Side-chain swaps in a nanobody against Reichenbachiella nitric oxide dioxygenase

The target was nitric oxide dioxygenase from Reichenbachiella: MTNTVAITPYNKKLVRATFWMVEPKADEAAEIFYTKLFEMSPELRPLFKGNMRDQGKRMMEMLSTVVKGLNTLDVLAPLVRSMGRRHVNYGIKTEHYNMAAAALMYSLKEELQENWNEEVESAWLEVYQTVSDIMQSA

The starting nanobody, numbered sequentially along its chain, was: EVQLVESGGGLVQAGGSLRLSCAASGFTFRTLATGWYRQAPGKQRVVVASIDEDGYTEYPDSVKGRFTISRDNAKNTVYLQMNSLKPEDTAVYYCAKIVLGGTISVHWGQGTQVTVSS

Folding the sequences together gives this model.
Amino acid sequence: MTNTVAITPYNKKLVRATFWMVEPKADEAAEIFYTKLFEMSPELRPLFKGNMRDQGKRMMEMLSTVVKGLNTLDVLAPLVRSMGRRHVNYGIKTEHYNMAAAALMYSLKEELQENWNEEVESAWLEVYQTVSDIMQSA
Amino acid sequence: EVQLVESGGGLVQAGGSLRLSCAASGFTFRTLATGWYRQAPGKQRVVVASIDEDGYTEYPDSVKGRFTISRDNAKNTVYLQMNSLKPEDTAVYYCAKIVLGGTISVHWGQGTQVTVSS
Repeated sequence: MTNTVAITPYNKKLVRATFWMVEPKADEAAEIFYTKLFEMSPELRPLFKGNMRDQGKRMMEMLSTVVKGLNTLDVLAPLVRSMGRRHVNYGIKTEHYNMAAAALMYSLKEELQENWNEEVESAWLEVYQTVSDIMQSA
Repeated sequence: EVQLVESGGGLVQAGGSLRLSCAASGFTFRTLATGWYRQAPGKQRVVVASIDEDGYTEYPDSVKGRFTISRDNAKNTVYLQMNSLKPEDTAVYYCAKIVLGGTISVHWGQGTQVTVSS
């Protein structure tokens, strides 16, 4: 049973439409996200090893996959849970998911400018919370 | 192109066992996770087993203890051992691989019918 019932059809539409606008600038969005995340939570920086550009690309690819699959998140659950288990192994805690949500909203706001509003933010937070819940259920 | 071929389905009596295979062929990408899914008539496709890159397996309560996913990397094959089968397990079973090539993508097999008679 998927958790997609918690995401309204309207919010799915908002997320897909705004993600379409961000997708051409995915590298920039990822850079803003990690810059903001590490500003908010400097203690996370040592937990991220390797090439940050490659990690940004994988993050945006995952986000794209989730957004395109909002009606069938149960198909992606194995991957999402695998990500969650790896985060626990790296020492990521529940409070870090909240900080990541804030960093993601900041990055999207910077990329969307006048297309960002309270409805768009609420829609993205709903999707993020659904995915985060799956990740933390691992 | 990556192709996935399921085999091993068929008709079996309740209480019986089947072993499904999912053979991958073609150009190979890094596999992030593999899952077995089933779809009963008129119902949504649901996951019944998964194995991730690190070998971690997951099962829903409905099949836990009866189904086991495993893999043989040398053969590019993933298996689903199904024991103590029930009529409720009747469905088309699909394997899917979530892979990383240039992008993340999901590849589906064609499905194999499993029918459990009472």

All structures and binding changes described here were predicted by computation, and none was measured.

The I98Y variant's predicted affinity for the target fell below that of the starting design, its parent. I98, in the binder's CDR3, had rested against target L79, and with tyrosine there the nanobody could not be placed reliably. The larger, more polar ring may not have fitted, but there were no dependable contacts to check that against.

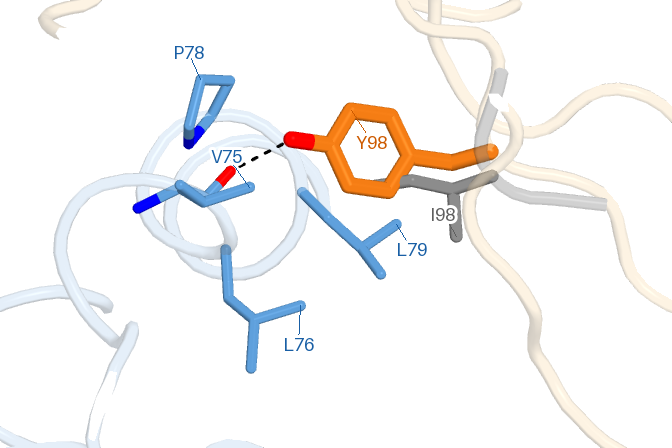
I98Y near target V75, L76, P78 and L79, with the old side chain in gray, the new one in orange and target residues in blue. The close-ups each come from a single predicted structure, whose polar contacts are dashed; the text follows the consensus of the predictions, so the two can differ.

Honestly, the I98L mutant looked like a step backward in the prediction. Leucine has the size and hydrophobicity of isoleucine, yet no trustworthy binding mode emerged. That suggested the contact with target L79 depended on side-chain shape, including where the branch sits.

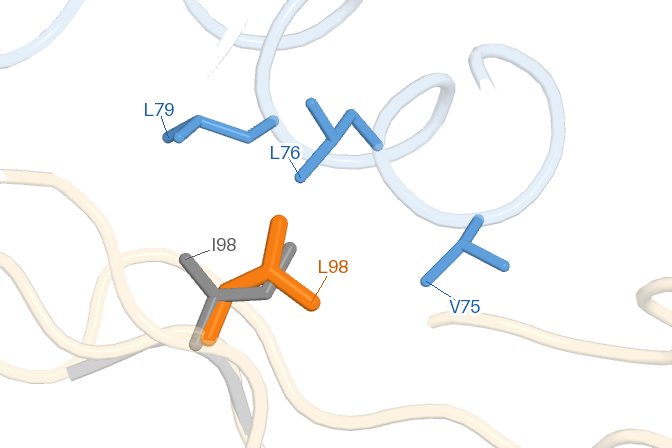
I98L laid onto the parent's pose, beside target V75, L76 and L79.

Carrying L32I and D52N, the binder formed a weaker modelled interaction than the parent did. L32 in CDR1 had leaned on target L79, while D52 in CDR2 had hydrogen-bonded to target S82 and formed a salt bridge with R85. A neutral amide cannot keep that bridge, but the variant's placement was uncertain and neither swap could be blamed alone.

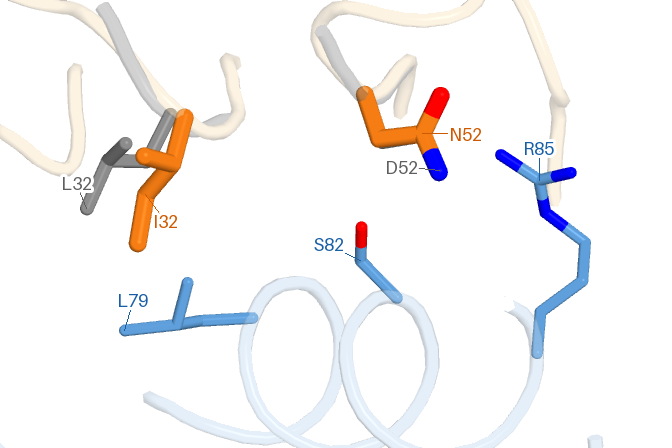
L32I and D52N laid onto the parent's pose, with target L79, S82 and R85.

With D54Y and G102N introduced, what we saw was looser predicted binding. D54 in CDR2 had paired with target R86, and G102 in CDR3 had only grazed target E61. No reliable pose came back. Losing either the acid or the glycine's backbone freedom could have been responsible.

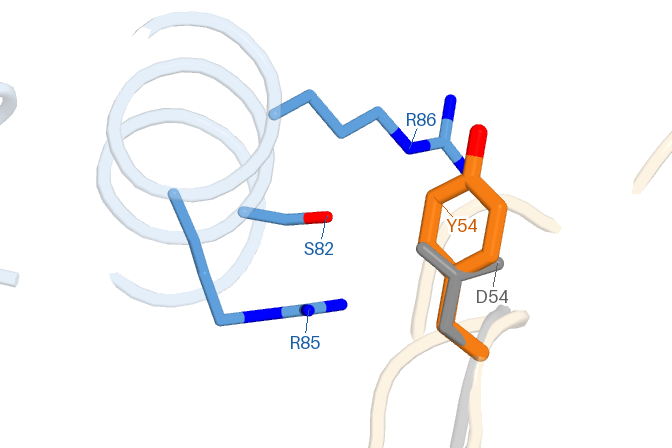
D54Y laid onto the parent's pose, near target S82, R85 and R86.

Computed binding with L100R improved. The CDR3 leucine had hardly reached target R58 and E61, whereas the arginine formed a salt bridge with E61. It also came close to the positive charge of target R58, but the new pairing apparently outweighed that repulsion. This variant replaced the starting design as the parent.

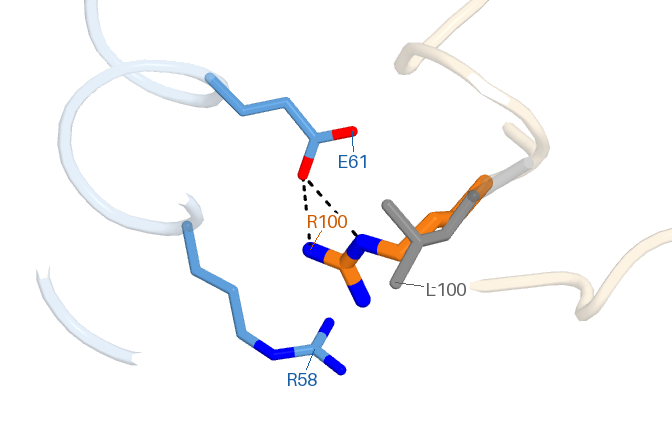
L100R beside target R58 and E61.

The E58R variant's predicted affinity stayed about level with the parent's. The binder's E58, in CDR2, had lain against target R81 and formed salt bridges with R81 and R85. Arginine still lay along R81, now charge against like charge, and hydrogen-bonded to the backbone of target S137. Elsewhere, binder R45 and S50 gained polar contacts while Y37 and D52 lost hydrogen bonds. The changes seemed to cancel, and the swap was not kept.

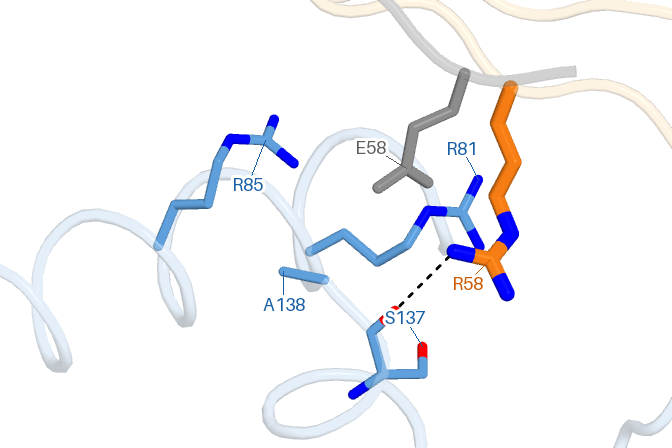
E58R with target R81, R85, S137 and A138.

The I98V mutant looked like a setback for predicted binding. The shorter valine touched target V75 and L76 instead of L79. Binder A33 also came away from target P78, and framework Y37 lost its hydrogen bond to the target's V75 backbone, so trimming a methyl group appeared to unsettle the surrounding patch.

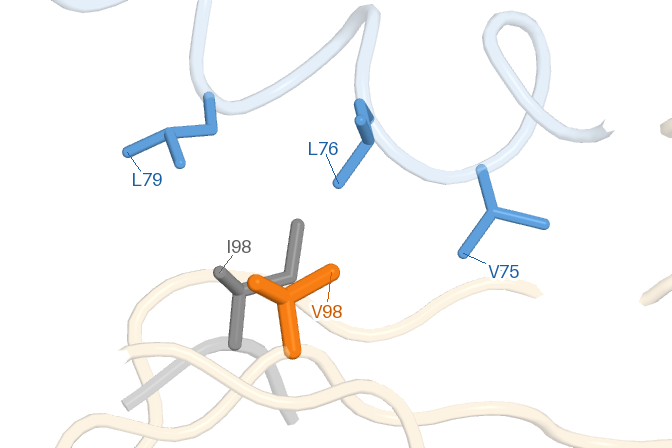
I98V among target V75, L76 and L79.

Carrying E58W, the binder formed a far stronger predicted interaction than the parent did. Tryptophan gave up the glutamate's salt bridges, lay against target R81 and hydrogen-bonded to the target's S137 backbone. Arginine had made that same bond with no net benefit, so the likelier source of the gain was a broad, uncharged ring covering R81. This variant, holding E58W and L100R, became the parent.

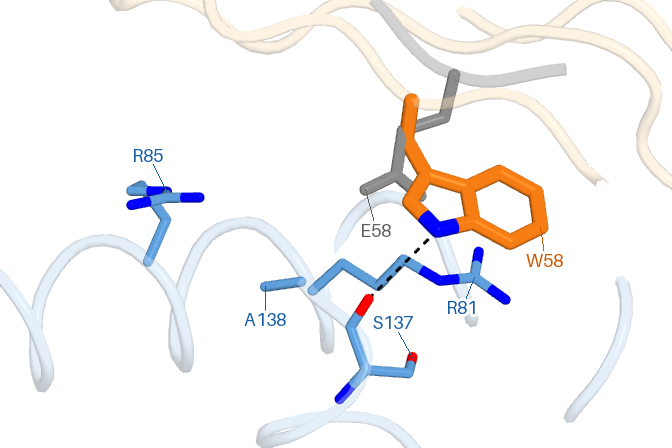
E58W with target R81, R85, S137 and A138.

When R30T and A33I went into CDR1, what we saw was tighter modelled binding. Neither residue at position 30 held a steady contact with the target. At 33, alanine had touched only target P78, while isoleucine reached L79 as well. That added hydrophobic contact was a plausible cause, though the swaps were not tried separately. Binder W58 lost its bond to target S137 along the way. Both swaps passed into the new parent.

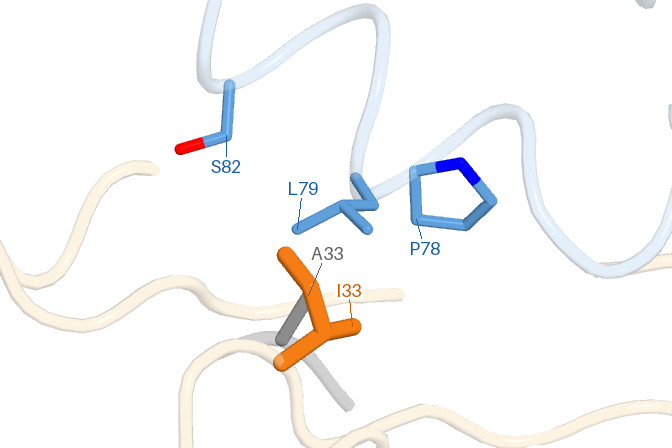
A33I near target P78, L79 and S82.

Predicted binding with S50D and I104L worsened. In CDR2, aspartate kept the serine's contact with target P78 and added a salt bridge to R81. In CDR3, leucine stayed on target E61 and T65 but let go of L79, and framework V47 lost touch with target P78. Placing a charge beside the proline may have cost more than the bridge returned, but the two swaps could not be disentangled.

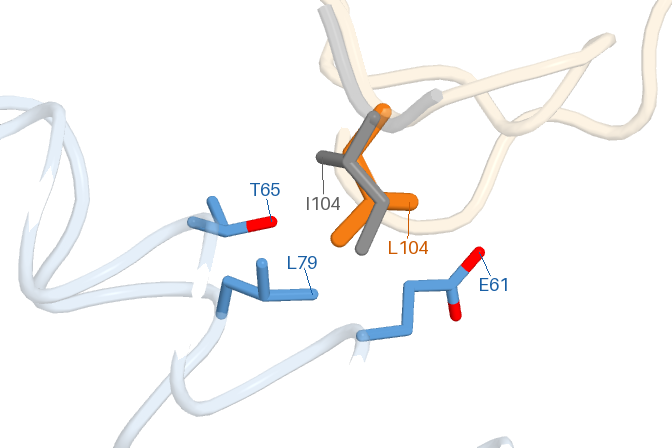
I104L beside target E61, T65 and L79.

The I104V variant's computed affinity was roughly maintained. Valine also held target E61 and T65 without reaching L79, while binder I98 picked up a contact with target L76. The reach from position 104 to L79 therefore seemed dispensable, or at least replaceable. The parent kept its isoleucine.

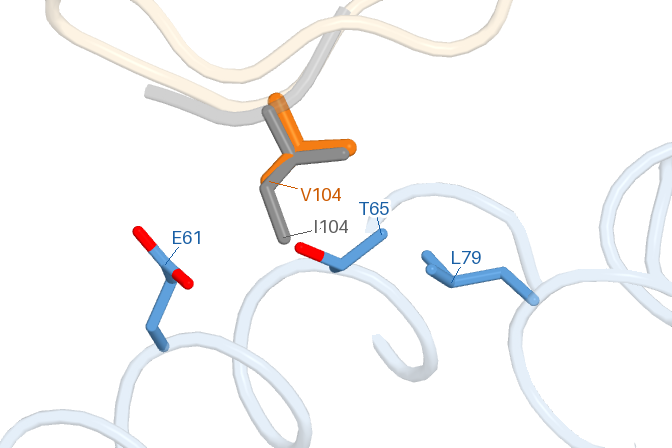
I104V beside target E61, T65 and L79.

Frankly, the I98F mutant looked like a loss in the calculation. Phenylalanine settled on target V75 and L76 in place of L79, and binder V106 lost its contact with V75. The ring was amply hydrophobic, so its shape was the more probable problem.

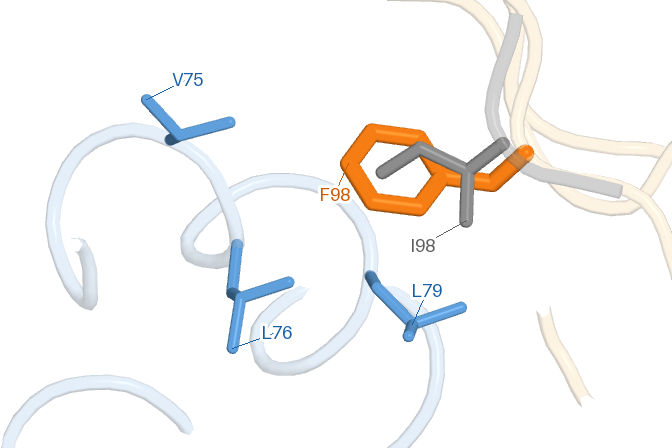
I98F among target V75, L76 and L79.

Carrying I33Y, the binder made a far weaker predicted interaction than the parent. Tyrosine retained target P78 but not L79. In CDR3, I104 also slipped off L79 and R100 stopped resting against target R58, as though the ring had been too bulky to let the neighbouring loop sit down.

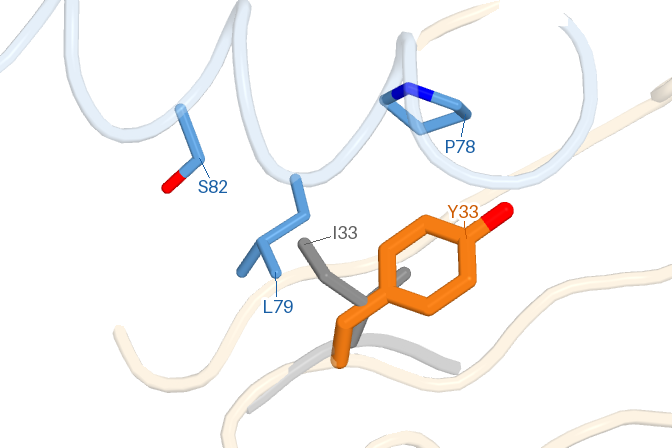
I33Y near target P78, L79 and S82.

Once V106N was introduced, the model gave looser binding. This CDR3 valine had sat against target V75, which asparagine scarcely brushed. Binder R100 lost its packing against target R58 and E61, although framework R45 gained a salt bridge to target D74. A polar amide was presumably a poor partner for the methyl groups of V75.

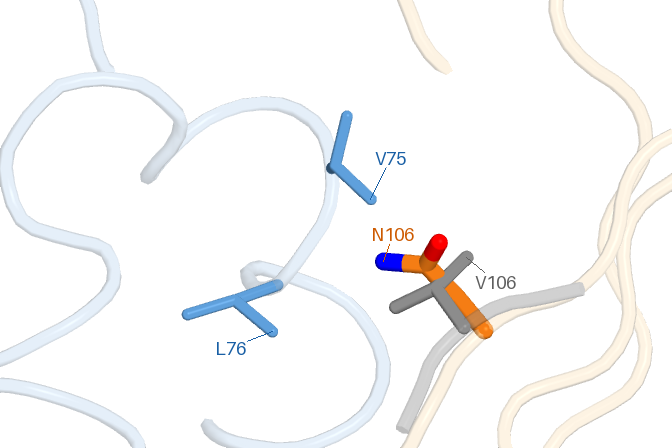
V106N next to target V75 and L76.

Binding with R100N was predicted to worsen. Arginine had lain against target R58 and E61 and formed a salt bridge with E61, whereas asparagine made no lasting contact. Taken with the original leucine, this suggested that the position needed length and positive charge, and that polarity alone was not enough.

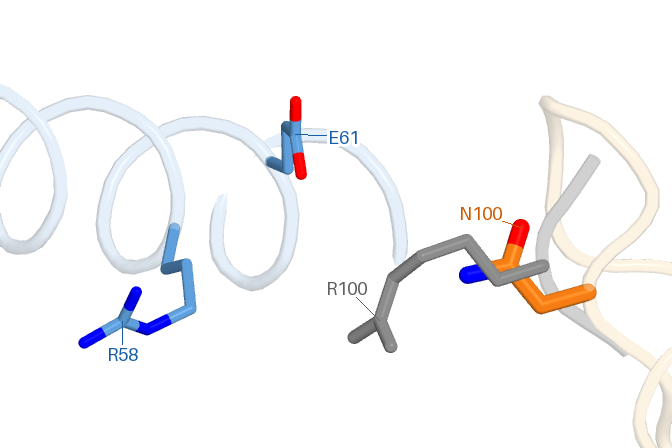
R100N beside target R58 and E61.

Made in the parent that now carried I33 and W58, the I98V variant had decreased predicted affinity. Isoleucine had been seated against target L79, and valine only just reached it. Valine had thus fallen short in two backgrounds, each time giving up packing on L79.

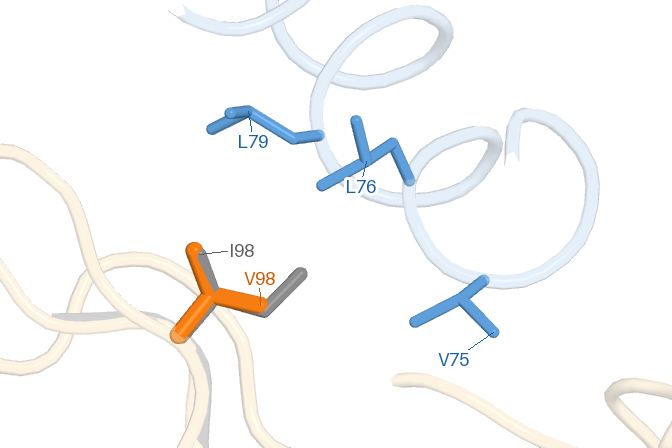
I98V in the I33 and W58 background, with target V75, L76 and L79.

The I33W mutant looked like a long step backward in predicted binding. Tryptophan touched target P78 and L79 as isoleucine had, but the whole nanobody shifted. Binder D52, D54 and Y56 engaged target R86, while Y37 lost its hydrogen bond and packing with target V75, and S50 left target P78. As with tyrosine, the ring seemed too large for the space.

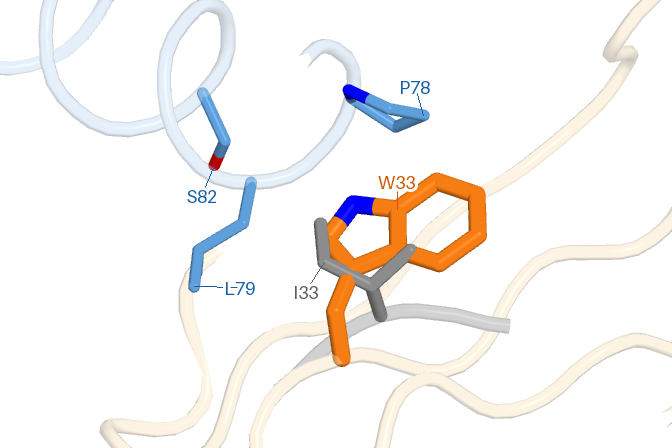
I33W near target P78, L79 and S82.

Carrying I33E and D54R, the binder formed a weaker computed interaction than the parent. Glutamate kept the contacts with target P78 and L79 and added a hydrogen bond to S82. D54 had by now only skimmed target R86, and arginine there found no stable partner. Binder V47 and D52 lost their packing on target P78 and S82, respectively. An acid on a hydrophobic patch or a base near the target's arginines could each have been costly.

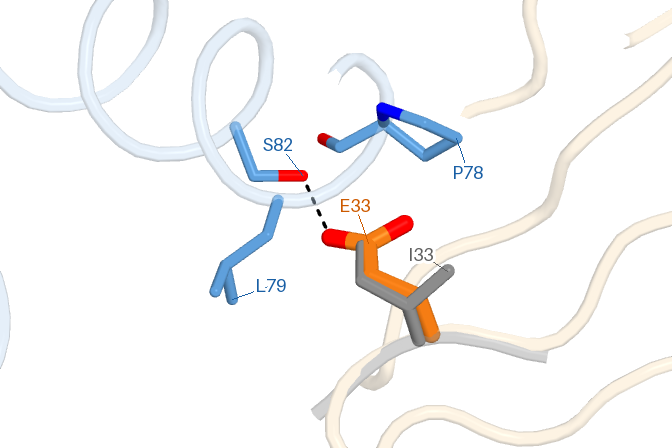
I33E near target P78, L79 and S82.

The best design overall carried R30T, A33I, E58W and L100R. It had a confidently modelled interface and was predicted to bind far better than the start. Its sequence was: EVQLVESGGGLVQAGGSLRLSCAASGFTFTTLITGWYRQAPGKQRVVVASIDEDGYTWYPDSVKGRFTISRDNAKNTVYLQMNSLKPEDTAVYYCAKIVRGGTISVHWGQGTQVTVSS

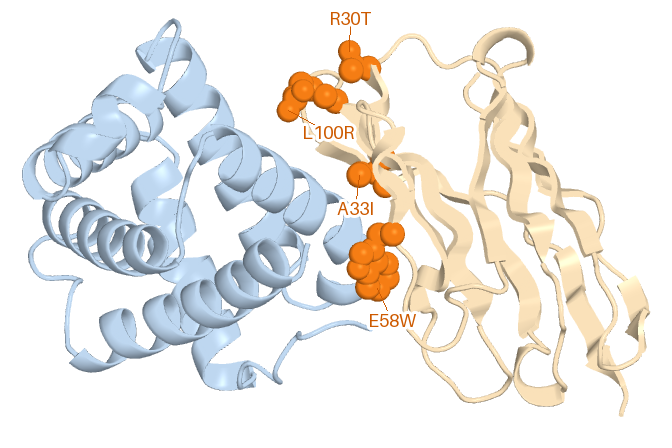
The whole final complex, with the target in pale blue, the binder in pale orange and the side chains that differ from the start as orange spheres.

The predictions favored a binder that covered the target's helical V75, P78 and L79 with closely fitted hydrophobic side chains. Binder L32, I33, I98 and I104 gathered around L79, while I33, V47 and S50 met P78, and Y37, V106 and W108 covered V75. Position 98 did best with isoleucine, ahead of valine, leucine, phenylalanine and tyrosine. Position 33 appeared to suit a medium aliphatic residue, 106 preferred valine to asparagine, and 104 accepted isoleucine or valine.

Around that patch, the predictions favored tryptophan at binder position 58, lying against target R81 and, in the final model, M1. They also favored arginine at 100, reaching target E61. Binder D52 and Y56 held the target's S82 and R85 region, though neither was tested alone.

The main things to avoid were aromatic rings at 33, any of the tested departures from isoleucine at 98, and short amides at 100 or 106. Paired swaps that removed an acid from 52 or 54, or added one at 33 or 50, also lowered predicted binding, with the blame unresolved. A new salt bridge or hydrogen bond was no assurance of a predicted gain, especially when hydrophobic packing loosened alongside it.